An arginine on a loop of the target lay at the center of the modelled site, surrounded by aromatic and acidic side chains of an antibody Fv. The target was a cold shock domain-containing protein from candidate division Zixibacteria bacterium, possibly one domain of the full protein. All structures and binding effects described here were computed, and none was measured.

Target sequence: MEFGTVTKLEKGHGYGFIQTEDKKEVFFHQRWLRYIKFRDINIGSKVVFDLQKGHRGLKALNMRFAPDDENFLKNFTPRNRK

Starting Fv: VH: EVKLQESGGGLVQPGGSLKLSCATSGFTFSDYFMYWVRQTPEKRLEWVAYISGGEGYTYYPDTVKGRFTISRDNAKNTLYLQMSRLKSEDTAMYYCAREEVEEGLDYWGQGTTVTVSS VL: DIVLTQSPSSLSASLGDTITITCHASQNVYGFLSWYQQKPGNIPKLLIYKASSLHTGVPSRFSGSGSGTGFTLTISSLQPEDIATYYCQQLWGSPGTFGGGTKLEIK

The predicted pose of the binder on its target:
């Protein structure tokens, strides 16, 4: 599972890009979302995802807000719950 | 109106193969995750495959990985499940279902029965 | 795999009663838990998602609660049409596993 921040977002077209700490650019599309709605994603959103290598570059699958992202904290239990 | 209809079930011997189809209408098929879920004779529900929207990334539980292949034809609004090396424990009613983001499986088909017996 | 254990496996109650069904997850699934109703001879129907949100068209006498590993489905003012088997499903892990079901009968 990889971590990153949303750096680009094309709201009219339903896709965007995530940048990892090591500067990899990872593409995501609303058609690959199951855990979070596209409309809740903003530039600056912290996310976790499964990295997939595709023929056109890196892709993000199973994308979720990271535990320290404000949307995760609003929608779920505090991070200290087990 | 959202409609899902499975077909292709039947009686097959252990080790055999079968391909299920799920015809869909009433929604933009290519935008949705699609699932195959089976219900065993004991009435347990088991998730056997899913495929993302678009050209489709696939996922399988260990129980079927390497034996089952989910695919989609977005031009025909049709979902498929290719089953190979079938075992008696694969006997079930097979449903196709649509996932709505965050919600789960909001529409299910009527199911098609697969019976694997010697 | 994340194991969901439903309790009780079957339940008999009277019209107008309030009943509860529980679902315990072997790992933290946060709030990613859905409930389904399957009436006899019918296909499953989504009732509740994200632990507590009612799916469109579901009567308000159905409610859900819980987070983490413990979840509850509550049905108040039982009606004859509530005869069904109820299943929980977690959607956090892969595969998204189901509970074993709870069969509800009305006396």
């Amino acid at each position: 599972m990889e971590f990153g921040t949303v750096t680009k977002l094309e709201k009219g077209h339903g896709y965007g890009f995530i940048q990892t700490e090591d500067k990899k650019e990872v593409f995501f599309h609303q058609r690959w979302l199951r855990y979070i709605k596209f409309r809740d994603i903003n530039i600056g959103s912290k996310v976790v995802f499964d990295l997939q290598k595709g023929h056109r570059g890196l892709k993000a699958l199973n994308m979720r807000f990271a535990p320290d992202d404000e949307n995760f904290l609003k929608n779920f239990t505090p991070r200290n719950r087990k | 109106e959202v409609k899902l209809q499975e077909s292709g079930g039947g009686l097959v011997q252990p080790g055999g193969s079968l391909k299920l189809s799920c015809a869909t209408s009433g929604f933009t098929f290519s935008d949705y995750f699609m699932y195959w879920v089976r219900q065993t004779p004991e009435k347990r529900l088991e998730w056997v495959a899913y495929i993302s929207g678009g050209e489709g990334y696939t996922y399988y539980p260990d129980t079927v990985k390497g034996r089952f292949t989910i695919s989609r034809d977005n031009a025909k609004n049709t979902l498929y499940l290719q089953m190979s090396r079938l075992k008696s424990e694969d006997t079930a009613m097979y449903y196709c279902a649509r996932e709505e983001v965050e919600e789960g499986l909001d529409y299910w088909g009527q199911g098609t029965t697969v019976t694997v017996s010697s | 795999d994340i194991v969901l254990t439903q309790s009780p496996s079957s339940l008999s109650a009277s019209l107008g009663d309030t009943i509860t069904i529980t679902c315990h997850a072997s790992q933290n699934v946060y709030g990613f838990l859905s409930w389904y109703q399957q009436k006899p001879g019918n296909i499953p129907k989504l009732l509740i998602y994200k632990a507590s949100s009612l799916h469109t068209g579901v009567p308000s006498r159905f409610s859900g609660s819980g987070s983490g590993t413990g979840f509850t489905l509550t049905i108040s003012s039982l009606q004859p049409e509530d005869i069904a088997t109820y299943y929980c499903q977690q959607l956090w892990g892969s595969p998204g596993t189901f509970g074993g079901g709870t069969k509800l009968e009305i006396k």

Residues were numbered sequentially along each chain, without an antibody numbering scheme; binder residues are marked VH or VL. The arginine, target R34, formed a salt bridge with VH E99, hydrogen bonded to VH Y35, Y50 and the E102 backbone, and lay against VH F33 and V101. Target R31 paired with VH D31 and the VH G53 backbone, while VL touched target Y35, R64, F72 and F76. Each step applied swaps to the current lead, initially this Fv, and was compared with it.

The first step swapped VH D to Y at position 31, V to W at 101 and E to I at 102, with VL W to D at 92, and was inferior by the score. No reliable binding geometry emerged. The swaps removed the acid facing target R31 and the ring against target R64, and added bulk beside target I36 and K37; any could have been responsible.

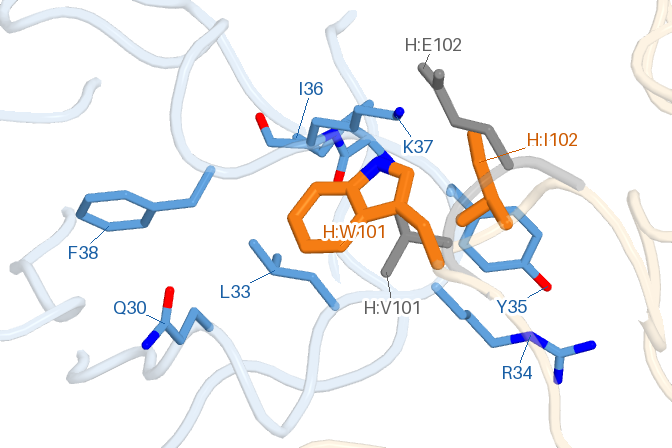
VH V to W at 101 and E to I at 102, overlaid on the earlier pose near target R34, I36 and K37, with old side chains gray, new ones orange and target residues blue. The close-ups each come from a single predicted structure, whose polar contacts are dashed; the text follows the consensus of the predictions, so the two can differ.

Swapping VH Y to F at position 57 was predicted to stabilize the complex, and this variant became the current lead. The ring, in CDR-H2, kept its contacts with target W32, Q52 and L61 and also reached K59. Dropping the hydroxyl may have suited the largely nonpolar surface of the tryptophan and leucine.

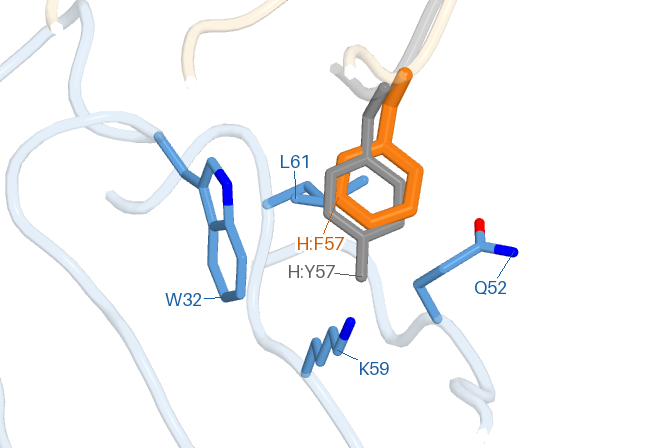
VH Y to F at 57, beside target W32, Q52, K59 and L61.

Reverting VH F to Y at position 57, together with VL P to H at 95, left the score essentially level, and the lead was kept. The restored hydroxyl hydrogen bonded to target K59. Neither residue at VL 95 contacted the target steadily, although VL Y30 and W92 gained contact with target P67. Either aromatic ring therefore appeared workable at VH 57, with any preference for phenylalanine depending on context.

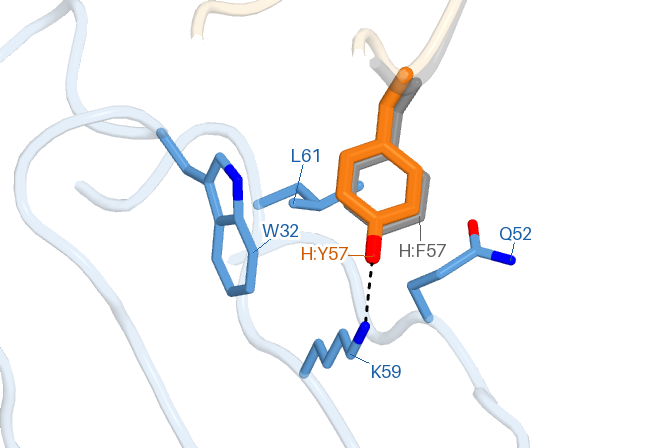
VH F to Y at 57, with target W32, Q52, K59 and L61.

The next step swapped VH V to P at position 101 and E to A at 102, with no clear change in predicted binding. In CDR-H3, proline exchanged contact with target I36 for L33 and added a backbone hydrogen bond to K37. Alanine kept the backbone bond to target R34 and removed a negative charge near D40, while VH E103 formed a salt bridge with target K37. These favorable-looking changes did not displace the lead.

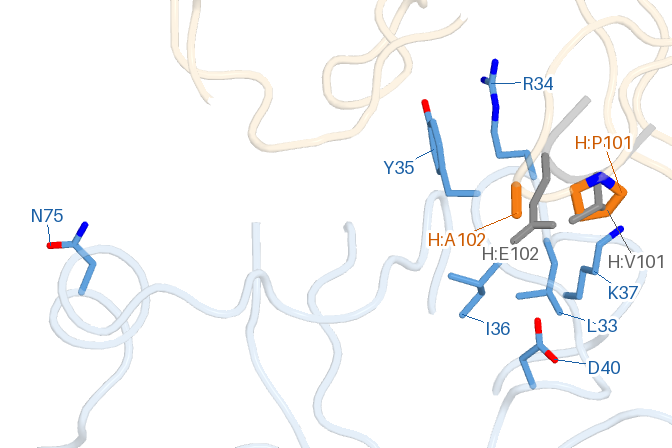
VH V to P at 101 and E to A at 102, along target L33 to K37 and D40.

A variant with VH G to A at position 53 and E to K at 99, plus VL L to I at 54 and W to L at 92, was predicted to bind far more weakly. Its placement was uncertain. Lysine replaced the acidic partner of target R34 with a like charge, a plausible cause. However, VL 92 also lost the ring that lay against target R64 and F72, and VH 53 gained a methyl group near target R31. VL 54 had made no stable contact.

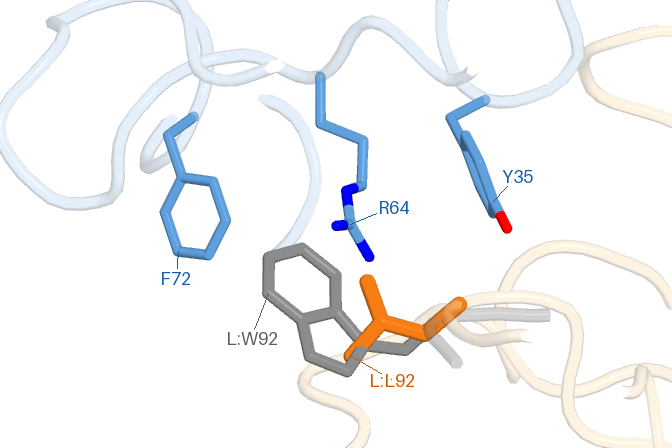
VL W to L at 92, overlaid on the earlier pose near target Y35, R64 and F72.

Combining VH G to A at position 53 with F to L at 57 was predicted to destabilize the complex. The model gave no dependable pose. Glycine had bonded backbone to backbone with target R31, an approach that a side chain might obstruct, and leucine lacked the flat face that phenylalanine presented to target W32. The two effects were not separated.

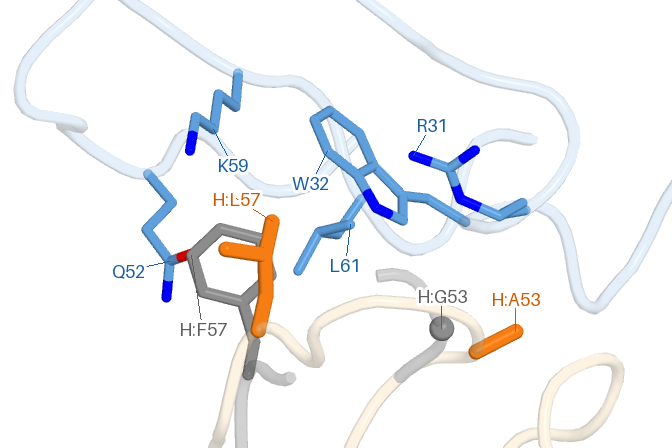
VH F to L at 57 and G to A at 53, near target R31, W32 and L61.

With VH F to P at position 57 and VL Y to T at 30, the design was inferior by the score. Its contacts could not be assigned with confidence. Both swaps removed aromatic rings, one from target W32 and L61 and the other from target F72 and F76, probably reducing buried surface. Proline may also have distorted CDR-H2.

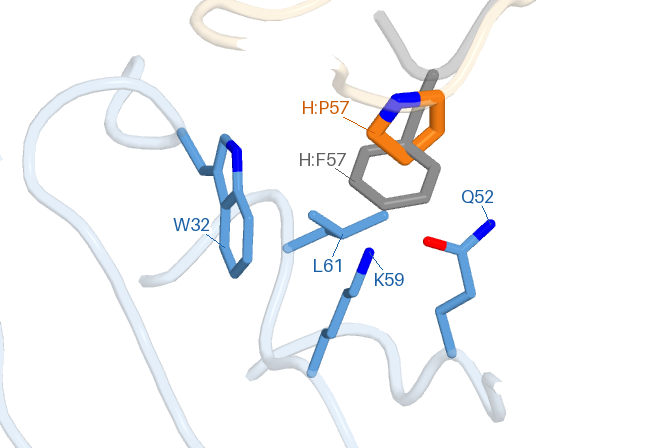
VH F to P at 57, near target W32, Q52, K59 and L61.

The swap of VH Y to K at position 59 was predicted to be roughly neutral and was not retained. Tyrosine had only grazed target L61 and N62, and lysine made no lasting contact, so little was apparently at stake. Elsewhere, VL Y30 reached target P67 and VL L91 reached target Y35.

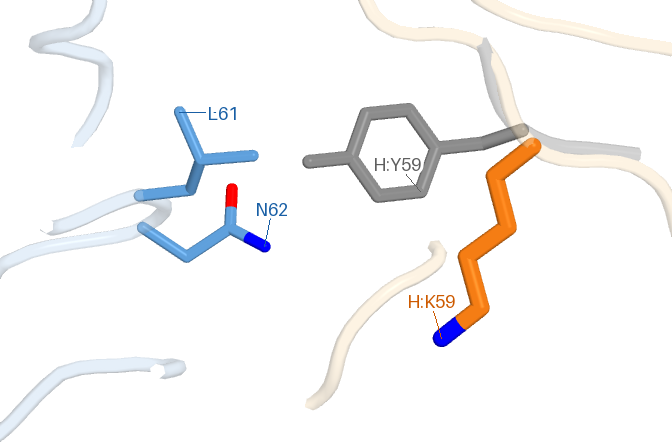
VH Y to K at 59, beside target L61 and N62.

Swapping VL S to T at position 94 made no appreciable difference to the score, and the lead stood. In CDR-L3, serine had brushed target R34, whereas threonine brushed target D50, N62 and R64. New contacts of VL Y30 and W92 with target P67 brought no evident benefit.

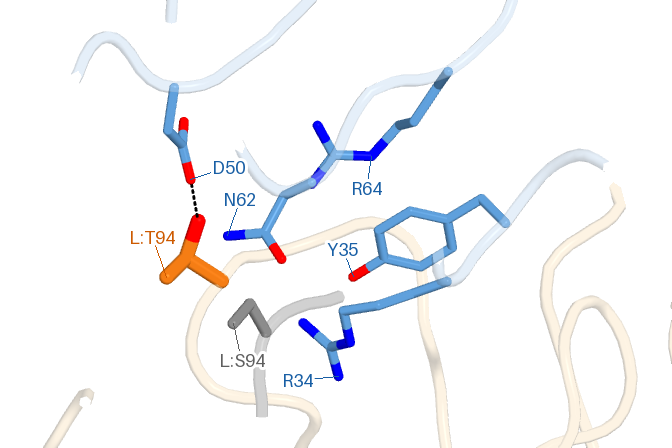
VL S to T at 94, among target R34, Y35, D50, N62 and R64.

The following step joined VH V to P at position 101 and E to A at 102 with VL F to M at 32 and S to T at 94, and was predicted to bind more tightly. All four swaps entered the current lead. The CDR-H3 contacts seen earlier returned, including the salt bridge between VH E103 and target K37. VL T94 now hydrogen bonded to target Y35 and R64, while VL M32 touched that tyrosine more lightly than phenylalanine had. The flexible methionine may have let the tyrosine settle against threonine. Because the other swaps had been neutral and methionine was not tested alone, the gain could be assigned only to the combination.

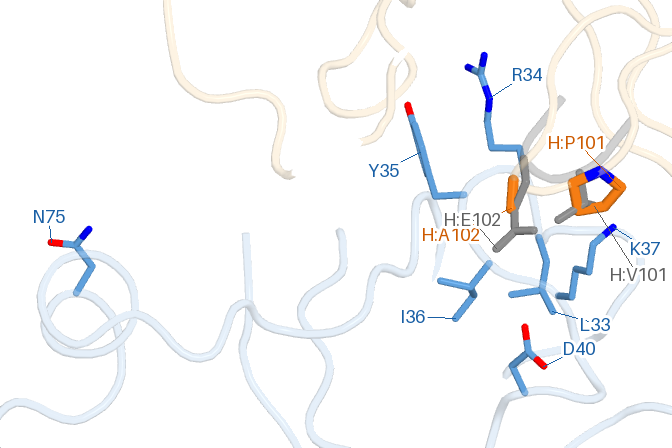
VH V to P at 101 and E to A at 102, facing target L33, R34, I36 and K37.

Swaps of VH F to V at position 57 and A to F at 102 were predicted to destabilize the complex severely. No trustworthy arrangement was found. Valine was probably too short to cover target W32 and L61, and phenylalanine may have crowded target I36 where the VH backbone bonded to target R34.

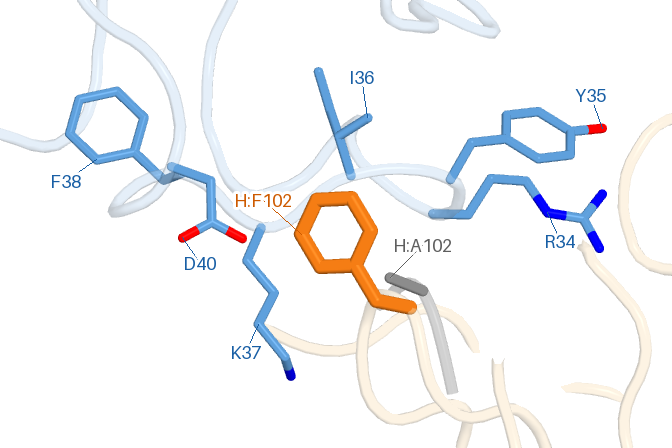
VH A to F at 102, overlaid on the earlier pose near target R34, I36 and D40.

Swapping VH D to S at position 31 and Y to G at 35 was superior by the score, and both were carried forward. The aspartate had by then retained only a glancing contact with target R31, as did the serine. Glycine gave up the tyrosine's hydrogen bond to target R34, and VL G93 lost its bond to target Y35, while VH Y59 gained contact with target N62. The contacts did not readily explain the improvement.

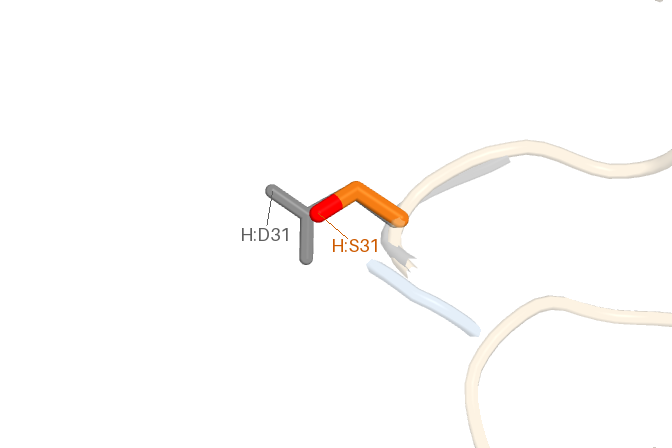
VH D to S at 31, with no target residue near enough to be drawn.

Four VH swaps, G to I at position 53, G to S at 54, F to M at 57 and E to P at 100, gave a design that was far inferior by the score. It could not be placed reliably. Side chains replaced both glycines beside target R31, the ring against target W32 disappeared, and proline removed the acid paired with target K37. No single cause could be isolated.

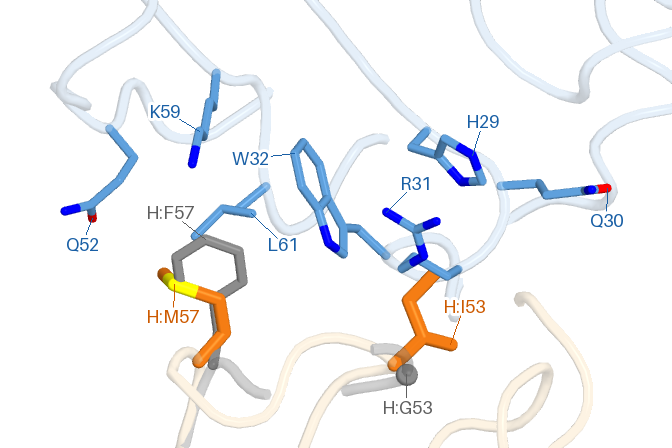
VH F to M at 57 and G to I at 53, overlaid on the earlier pose near target R31, W32 and L61.

Much weaker binding was predicted after swapping VH S to R at position 31 and E to D at 100. The shorter acid kept the salt bridge to target K37, but the new arginine found no steady partner and VH Y59 lost its packing with target N62. Repulsion from nearby target R31 was a possible explanation, although the contacts did not account for so large a loss.

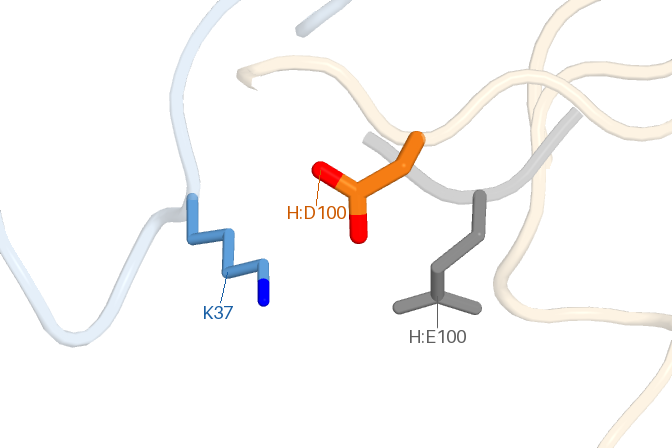
VH E to D at 100, beside target K37.

Pairing VH G to N at position 53 with VL L to G at 91 was predicted to destabilize the complex strongly. The pose was unresolved. Leucine had scarcely met target Y35, though it may have supported CDR-L3. Like alanine and isoleucine, asparagine may have hindered the backbone approach to target R31, but each had been accompanied by other swaps.

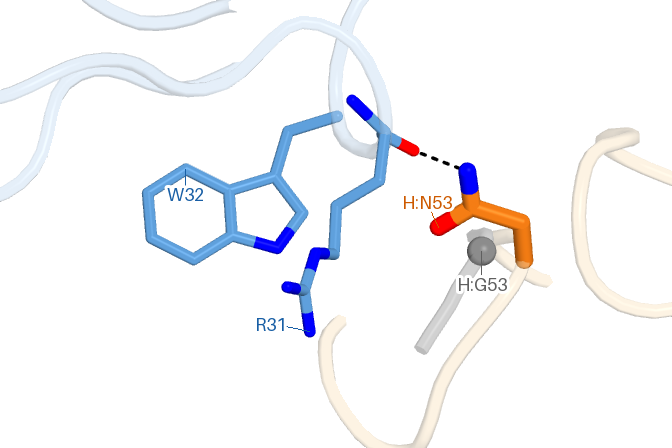
VH G to N at 53, near target R31 and W32.

On its own, VH S to G at position 52 was predicted to weaken binding, and the lead was unchanged. Serine's light contacts with target R31 and W32 vanished, as did the backbone hydrogen bond from neighboring VH G53 to target R31. Serine therefore seemed to hold the loop in shape for that bond.

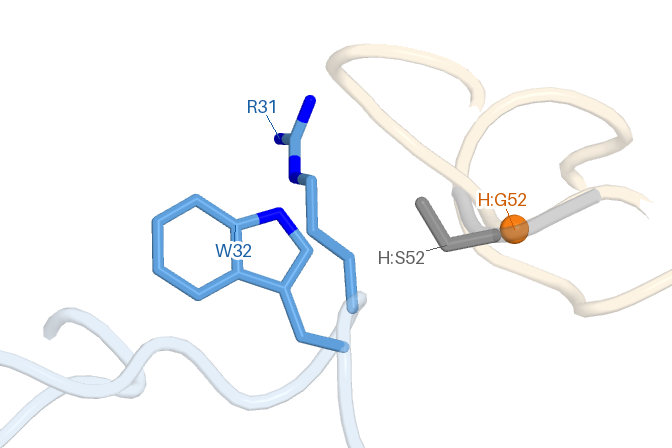
VH S to G at 52, next to target R31 and W32.

The single swap of VH F to L at position 57 proved inferior by the score. Leucine still met target L61 but lost W32, and packing also lapsed between VH Y59 and target N62 and between VL M32 and target Y35. This suggested that hydrophobicity alone was insufficient and that an aromatic ring was needed to span the patch.

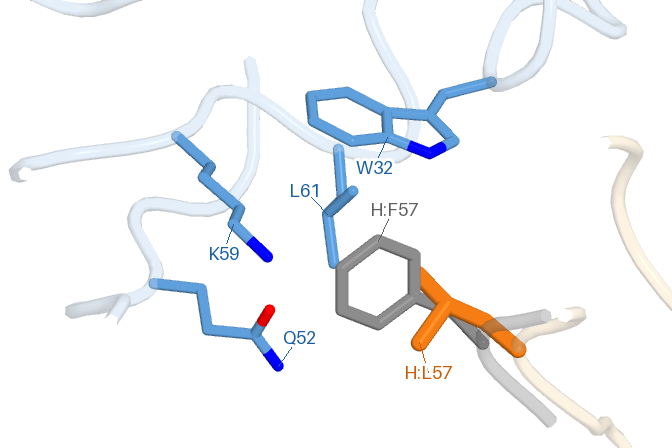
VH F to L at 57, with target W32, Q52, K59 and L61.

The best design overall carried VH S31, G35, F57, P101 and A102 with VL M32 and T94. It was far superior to the starting Fv by the score, although its predicted interface was only moderately confident.

Final Fv: VH: EVKLQESGGGLVQPGGSLKLSCATSGFTFSSYFMGWVRQTPEKRLEWVAYISGGEGFTYYPDTVKGRFTISRDNAKNTLYLQMSRLKSEDTAMYYCAREEPAEGLDYWGQGTTVTVSS VL: DIVLTQSPSSLSASLGDTITITCHASQNVYGMLSWYQQKPGNIPKLLIYKASSLHTGVPSRFSGSGSGTGFTLTISSLQPEDIATYYCQQLWGTPGTFGGGTKLEIK

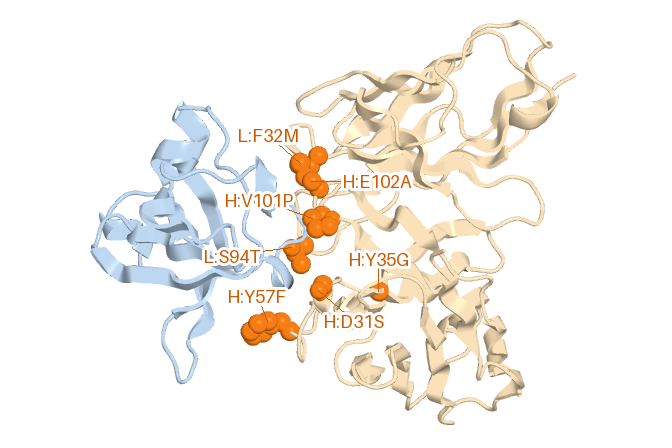
The final complex, with the target pale blue, the binder pale orange and side chains that differ from the start as orange spheres.

The predictions favored a binder that enclosed target R34 with aromatic rings at VH 33 and 50, an acid at VH 99 and a backbone hydrogen bond from VH 102. Compact VH P101 and A102 fitted along that target loop, with glutamates at VH 100 and 103 meeting target K37. Target W32 and L61 were best covered by an aromatic ring at VH 57, and VH S52 and G53 maintained the backbone bond to target R31. On VL, Y30 and W92 covered target P67 and F72, W92 also engaged target R64, and M32 and T94 met target Y35.

The clearest changes to avoid were a nonaromatic residue at VH 57 and glycine at VH 52. Evidence from combined swaps also argued against side chains at VH 53, bulk at VH 101 or 102, positive charges at VH 31 or 99, and removing the rings at VL 30 or 92.